Designing a minibinder against a universal stress protein

The target was a universal stress protein from Cyanobacteriota.

Target sequence: MYQKILIAVDLSEMGESVFKEAVSLASKYEANLLLLHVLSPEEDYSPLPIPPNLADIYPAQGNDLTLDFWRQQWEEFEQKGLAMLQKRANQAGEMGVKGEYRQIYGHAAKTICKVAREENIDLIVIGRRGRSGLGELFLGSVSNYVLHHAPCSVLIVQHPHD

Starting binder: SGEFIKKVENMDEKDEAAHKQLVDDIYDVSDYSVGDYTFEEMEKLLRLAFKKAKYSLVSKDVRNALTFLLLNFFKYQDANQ

Every structure and binding outcome described here was computed, not measured.

1. The first candidate combined E43S and R63Q, and the modelled interface improved. In binder helix 3, Glu43 had lacked a steady partner, whereas serine hydrogen-bonded to the backbone of target Ala55. In helix 4, Gln63 kept arginine's hydrogen bond to the target's Ile50 backbone, trading contact with Pro51 and Pro52 for Pro49. The binder also shifted, bringing its Phe39 against target Tyr58 and Pro59, and its Met42 against target Ile57. Shorter, neutral side chains may suit this loop, though neither mutation could be credited alone. Both were carried forward.

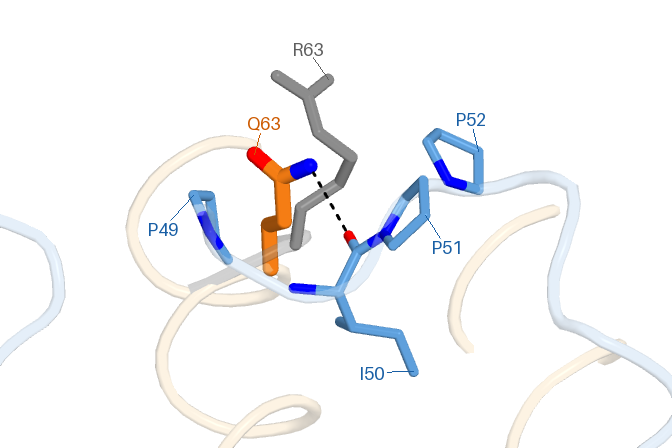
R63Q is shown with the old side chain in gray, the new one in orange, and target Pro49, Ile50, Pro51 and Pro52 in blue. Here and below, any dashes link polar atoms that lie close in one sampled model; the discussion ignores those that don't recur across predictions.

2. Pairing L46I with F74M left the modelled interface about level with the best design so far. Binder residue 46 moved from target Ile57 to Ile50. Binder Met74 stayed against target Arg71 and reached Pro59, but gave up phenylalanine's contacts with Ile57 and Leu67. Both replacements were hydrophobic, so the new packing may have roughly made up for the old. Neither was kept.

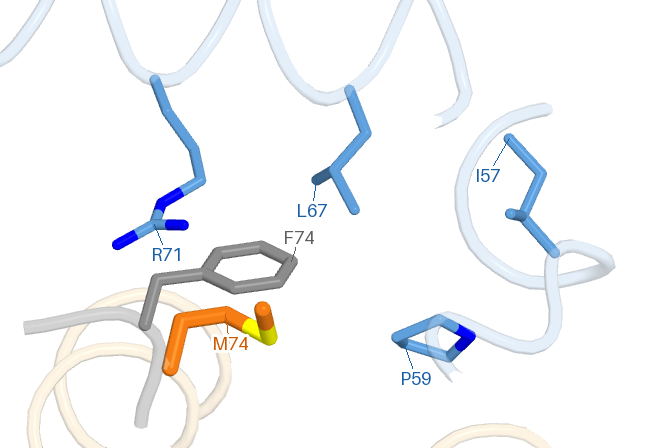
F74M is shown with target Ile57, Pro59, Leu67 and Arg71.

3. L66V, in helix 4, brought a predicted loss and was dropped. Leucine and valine both merely grazed target Ile50, so direct contact explained little. Elsewhere, despite some new contacts, binder Phe39 left target Tyr58, binder Met42 left Ile57, and binder Ser43 lost its backbone hydrogen bond to Ala55. Leu66 may help hold the binder's helices in position against this loop.

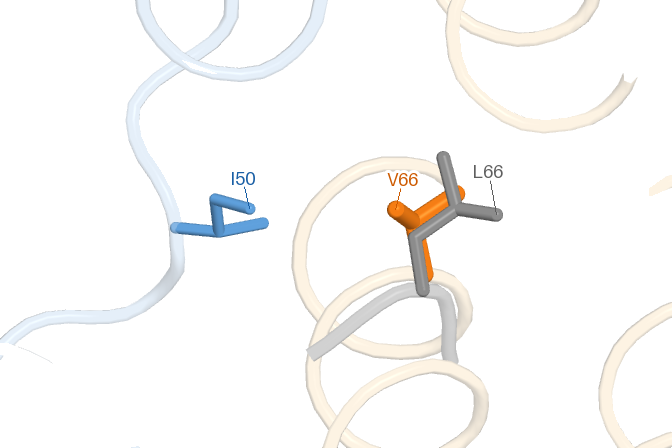
L66V is shown beside target Ile50.

4. With L46S, the modelled interface deteriorated. Leucine in helix 3 had rested against target Ile57, while the small, polar serine only brushed Tyr58. The binder shifted: its Phe50 gained contact with target Ala55 and Tyr58, but its Phe39 and Met42 lost their contacts along the target's Ile57 to Pro59 stretch. Hydrophobic bulk here probably helps seat the helix, and leucine stayed.

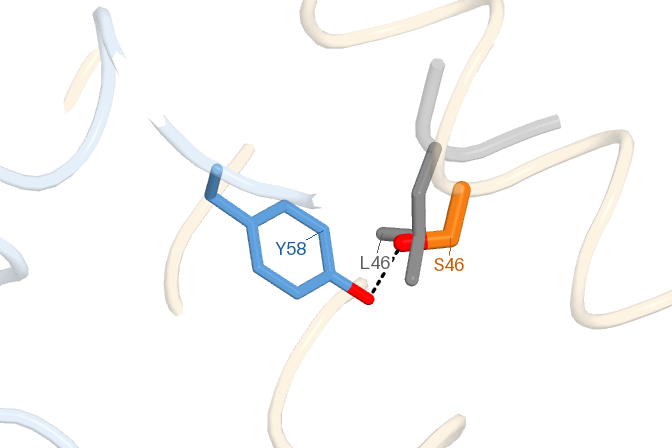
L46S is shown near target Tyr58, with the old binder laid onto the new pose.

5. D24E and L46W together produced a predicted loss, and neither was retained. In helix 2, Asp24 had scarcely reached target Lys110, and the longer glutamate formed a salt bridge with it. Binder Trp46 lay against target Ile50 and Tyr58 instead of Ile57, while binder Phe39 and Met42 again lost their loop contacts. The large ring may have cost more than the salt bridge supplied, although the pairing left their effects unresolved.

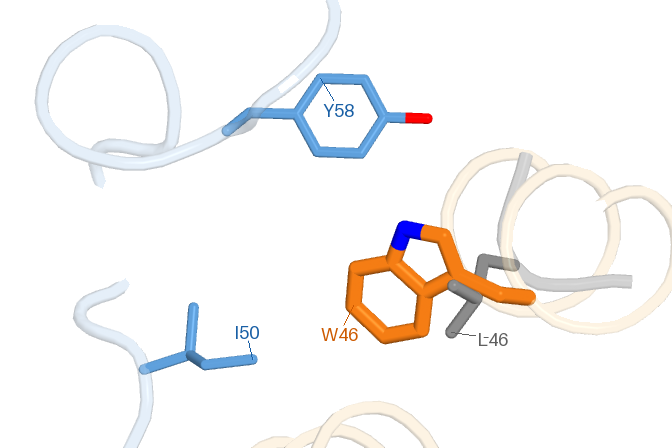
L46W is shown with target Ile50 and Tyr58, the old binder overlaid on the new pose.

6. S59Y, in helix 4, gave a predicted gain. Serine had made no lasting target contact, and tyrosine only skimmed target Pro52. Elsewhere, binder Phe50 met target Pro51 and binder Lys75 hydrogen-bonded to target Tyr105, while binder Leu46 left Ile57. Binder Asp78 also no longer sat close to the like-charged target Glu75. Aromatic rings often pair well with proline, but so light a touch suggested a partly indirect benefit. S59Y joined the best design so far.

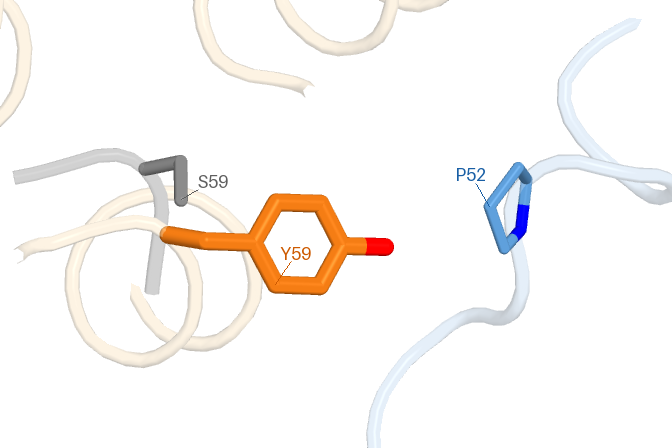
S59Y is shown beside target Pro52.

7. The next candidate carried Q63Y, and the modelled interface deteriorated sharply. Glutamine had sat against target Pro49 and hydrogen-bonded to the Ile50 backbone. Tyrosine lost both interactions, keeping only marginal contact with Ile50, and binder Phe39 and Met42 came away from target Ile57. Since arginine had also made that hydrogen bond, the site seemed to suit a flexible donor better than a rigid ring. Gln63 remained.

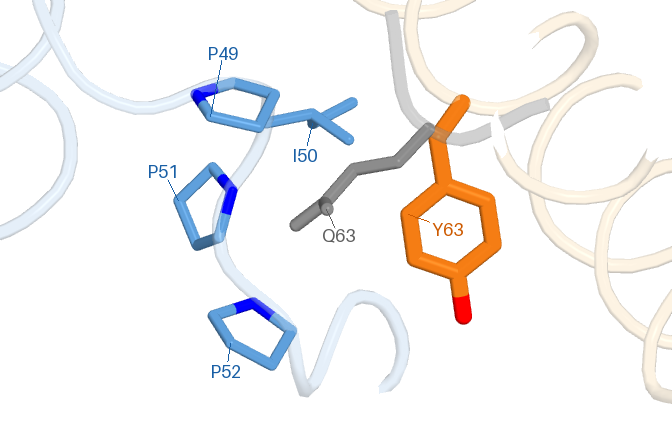
Q63Y is shown with target Pro49, Ile50, Pro51 and Pro52.

8. F74W led to a predicted loss and was set aside. In helix 4, phenylalanine had touched target Ile57, Leu67 and Arg71. Tryptophan kept the latter two, added Trp70 and hydrogen-bonded to Tyr58, but lost Ile57, as did binder Phe39 and Met42. The larger ring may have gained its local contacts at the expense of the fit between helix 3 and the target loop.

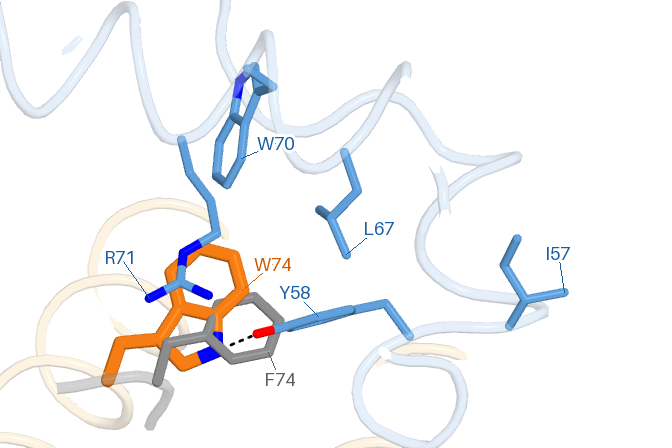
F74W is shown among target Ile57, Tyr58, Leu67, Trp70 and Arg71.

9. Y32E, in helix 2, made no appreciable difference to the prediction and was not adopted. Tyrosine had lightly touched target Lys114, and glutamate found no steady partner. Opposite charges can attract, but no lasting salt bridge formed, perhaps because both flexible side chains could remain in water.

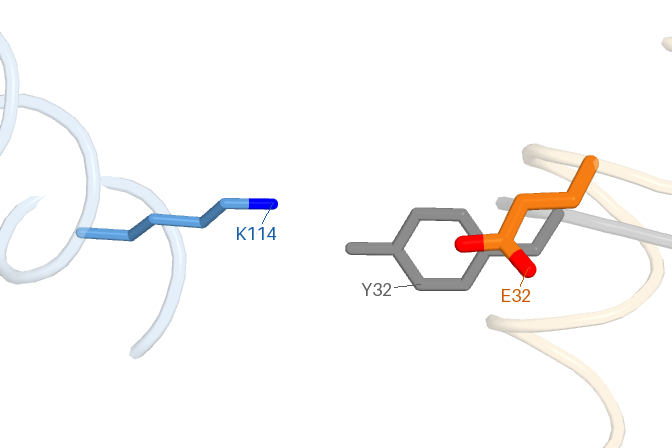
Y32E is shown near target Lys114.

10. With F68V, the modelled interface improved greatly. The phenylalanine in helix 4 had spread across target Leu39, Ser40, Pro41, Trp74, Tyr105 and Gly106, whereas valine touched only Tyr105 and Gly106. Binder Thr67 now reached target Pro41, binder Arg47 reached Ala55 and binder Tyr32 reached Lys114, although binder Lys75 lost its hydrogen bond to Tyr105. The ring's many contacts may have reflected crowding, which a compact hydrophobic side chain relieved. F68V was carried forward.

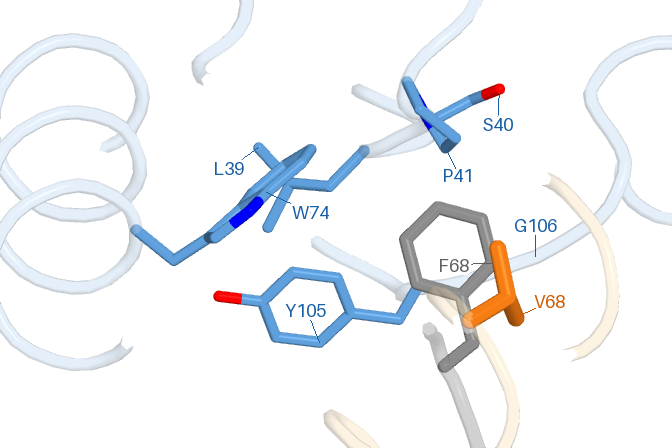
F68V is shown with target Leu39, Ser40, Pro41, Trp74, Tyr105 and Gly106.

11. D31Y yielded neither a predicted gain nor a loss against the best design so far. Aspartate in helix 2 had only grazed target Lys114. Tyrosine leaned on that lysine and hydrogen-bonded to target Thr111 and the His107 backbone, while binder Arg47 lost target Ala55. The new bonds may simply have replaced bonds to water. The mutation was not kept.

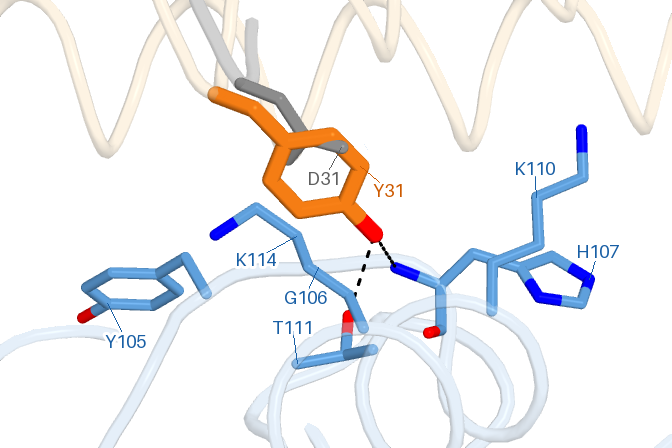
D31Y is shown with target residues including His107, Thr111 and Lys114.

12. After E40N, the modelled interface held steady. Glutamate in helix 3 had lain against target Tyr58, and asparagine preserved that contact while adding a hydrogen bond to it. Binder Arg47 again parted from target Ala55. Neither the negative charge nor the extra bond appeared decisive, and Glu40 stayed.

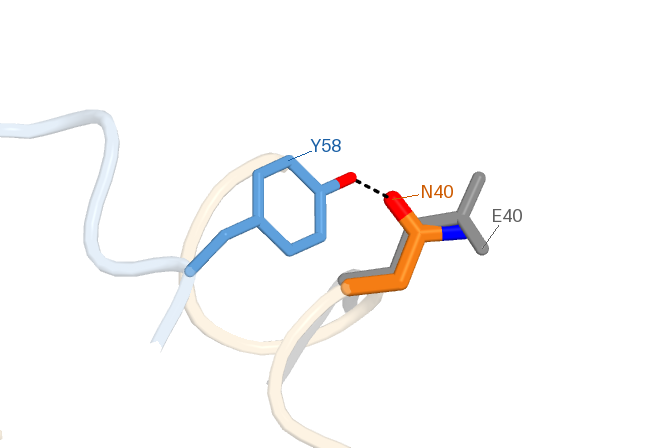
E40N is shown beside target Tyr58.

13. T67I, in helix 4, resulted in a predicted loss. Threonine had nestled among target Pro41, Pro49, Trp70 and Trp74 while hydrogen-bonding to the Ile50 backbone. Isoleucine, which is larger and has no hydroxyl, kept only Pro41 and Trp70. Binder Phe39 also left target Ile57, and binder Phe50 left Ile50. Threonine was retained, and probably fitted because it could satisfy a backbone group in largely hydrophobic surroundings.

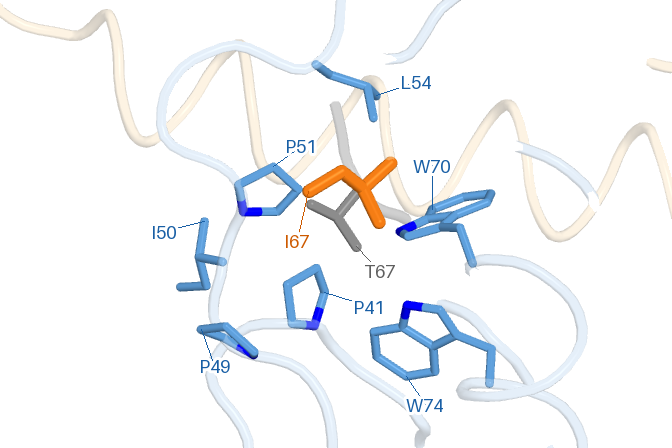
T67I is shown with target residues including Pro41, Pro49, Ile50, Trp70 and Trp74.

14. The candidate bearing L46D showed a large predicted loss and was discarded. In the best design so far, leucine rested on target Ala55. Aspartate instead touched and hydrogen-bonded to Tyr58, and binder Phe39 and Met42 lost target Ile57. A new salt bridge from binder Asp31 to target Lys114 did not compensate. Partly burying a charge is costly, which may explain why aspartate fared so poorly in leucine's place.

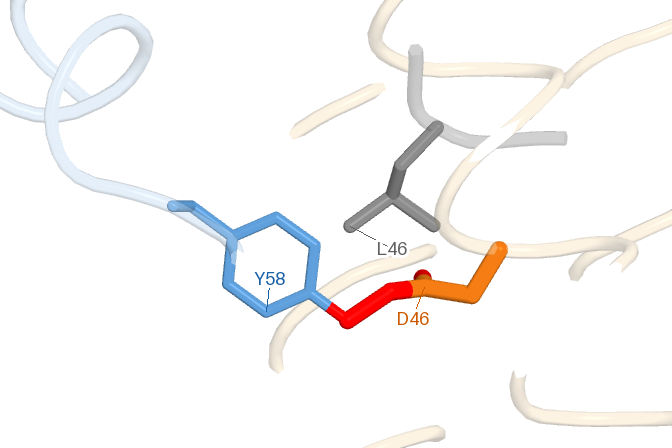
L46D is shown near target Tyr58, with the old binder superimposed on the new pose.

15. When L66W was introduced, the modelled interface deteriorated, so leucine remained. Both side chains made only glancing contact with target Ile50, but binder Phe39, Leu46 and Phe50 lost target Ile57, Ala55 and Pro51, respectively. With both a smaller and a larger replacement disfavored, Leu66 seemed to serve as a spacer within the binder, though its target contacts could not establish this.

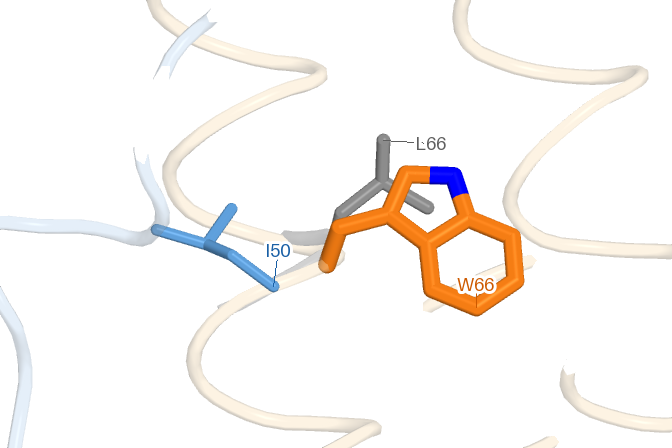
L66W is shown beside target Ile50.

16. Combining F39L and E40A in helix 3 left the prediction essentially unchanged. Leucine kept phenylalanine's contact with target Ile57 and added Tyr58, which alanine, unlike glutamate, hardly reached. Binder Phe73 and Phe74 lost target Ile57. Leucine may have made up for the shortened neighboring side chain, but the effects could not be separated. Neither mutation was adopted.

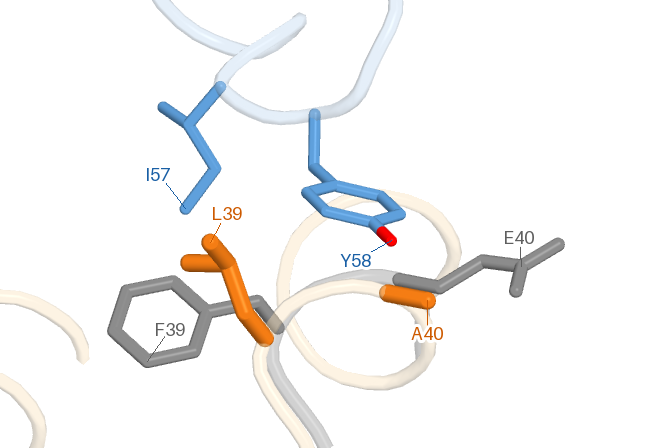
F39L and E40A are shown with target Ile57 and Tyr58.

The best design overall was candidate 10, carrying E43S, S59Y, R63Q and F68V. Its interface was confidently modelled and represented a large predicted gain over the start.

Final binder: SGEFIKKVENMDEKDEAAHKQLVDDIYDVSDYSVGDYTFEEMSKLLRLAFKKAKYSLVYKDVQNALTVLLLNFFKYQDANQ

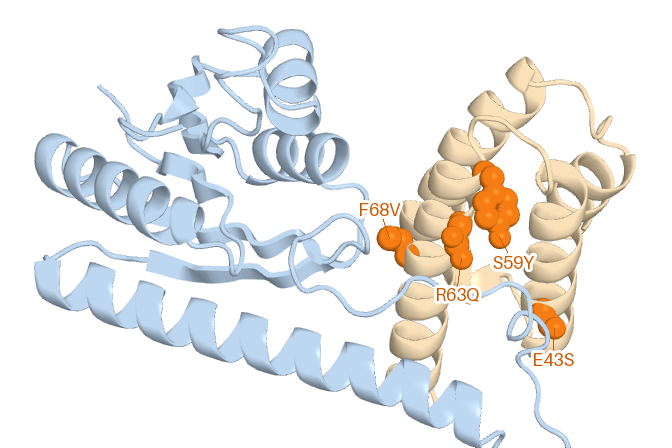
The whole final complex is shown with the target in pale blue, the binder in pale orange, and the side chains changed by E43S, S59Y, R63Q and F68V as orange spheres.

The predictions favored a binder that held the target's Pro49 to Tyr58 loop region with helices 3 and 4, combining hydrophobic packing with backbone hydrogen bonds. Binder Gln63 and Thr67 both bonded to the target's Ile50 backbone, and these positions appeared to need modestly sized, polar side chains. Binder Ser43, introduced only alongside Gln63, bonded to target Asp56 and the backbones of Ala55 and Ile57. Binder Phe39, Met42, Leu46 and Phe50 supplied hydrophobic contact, and every predicted loss coincided with Phe39 or Met42 leaving target Ile57.

Along helix 4, the predictions favored tyrosine at binder position 59 and, most strongly, compact valine at 68, facing target Tyr105 and Gly106. Binder Leu70 and Leu71 covered target Trp70, and binder Asp78 paired with target Arg71, although these positions were never varied. Medium-sized hydrophobic residues suited binder positions 46 and 66, while the changes tried at 31, 32 and 40 mattered little.

On the binder, the predictions argued against serine or aspartate at 46, probably tryptophan there too, and valine or tryptophan at 66. They also disfavored tyrosine at 63, isoleucine at 67, phenylalanine at 68 and tryptophan at 74. An extra hydrogen bond or salt bridge brought no predicted gain when the fit around the target loop was disturbed.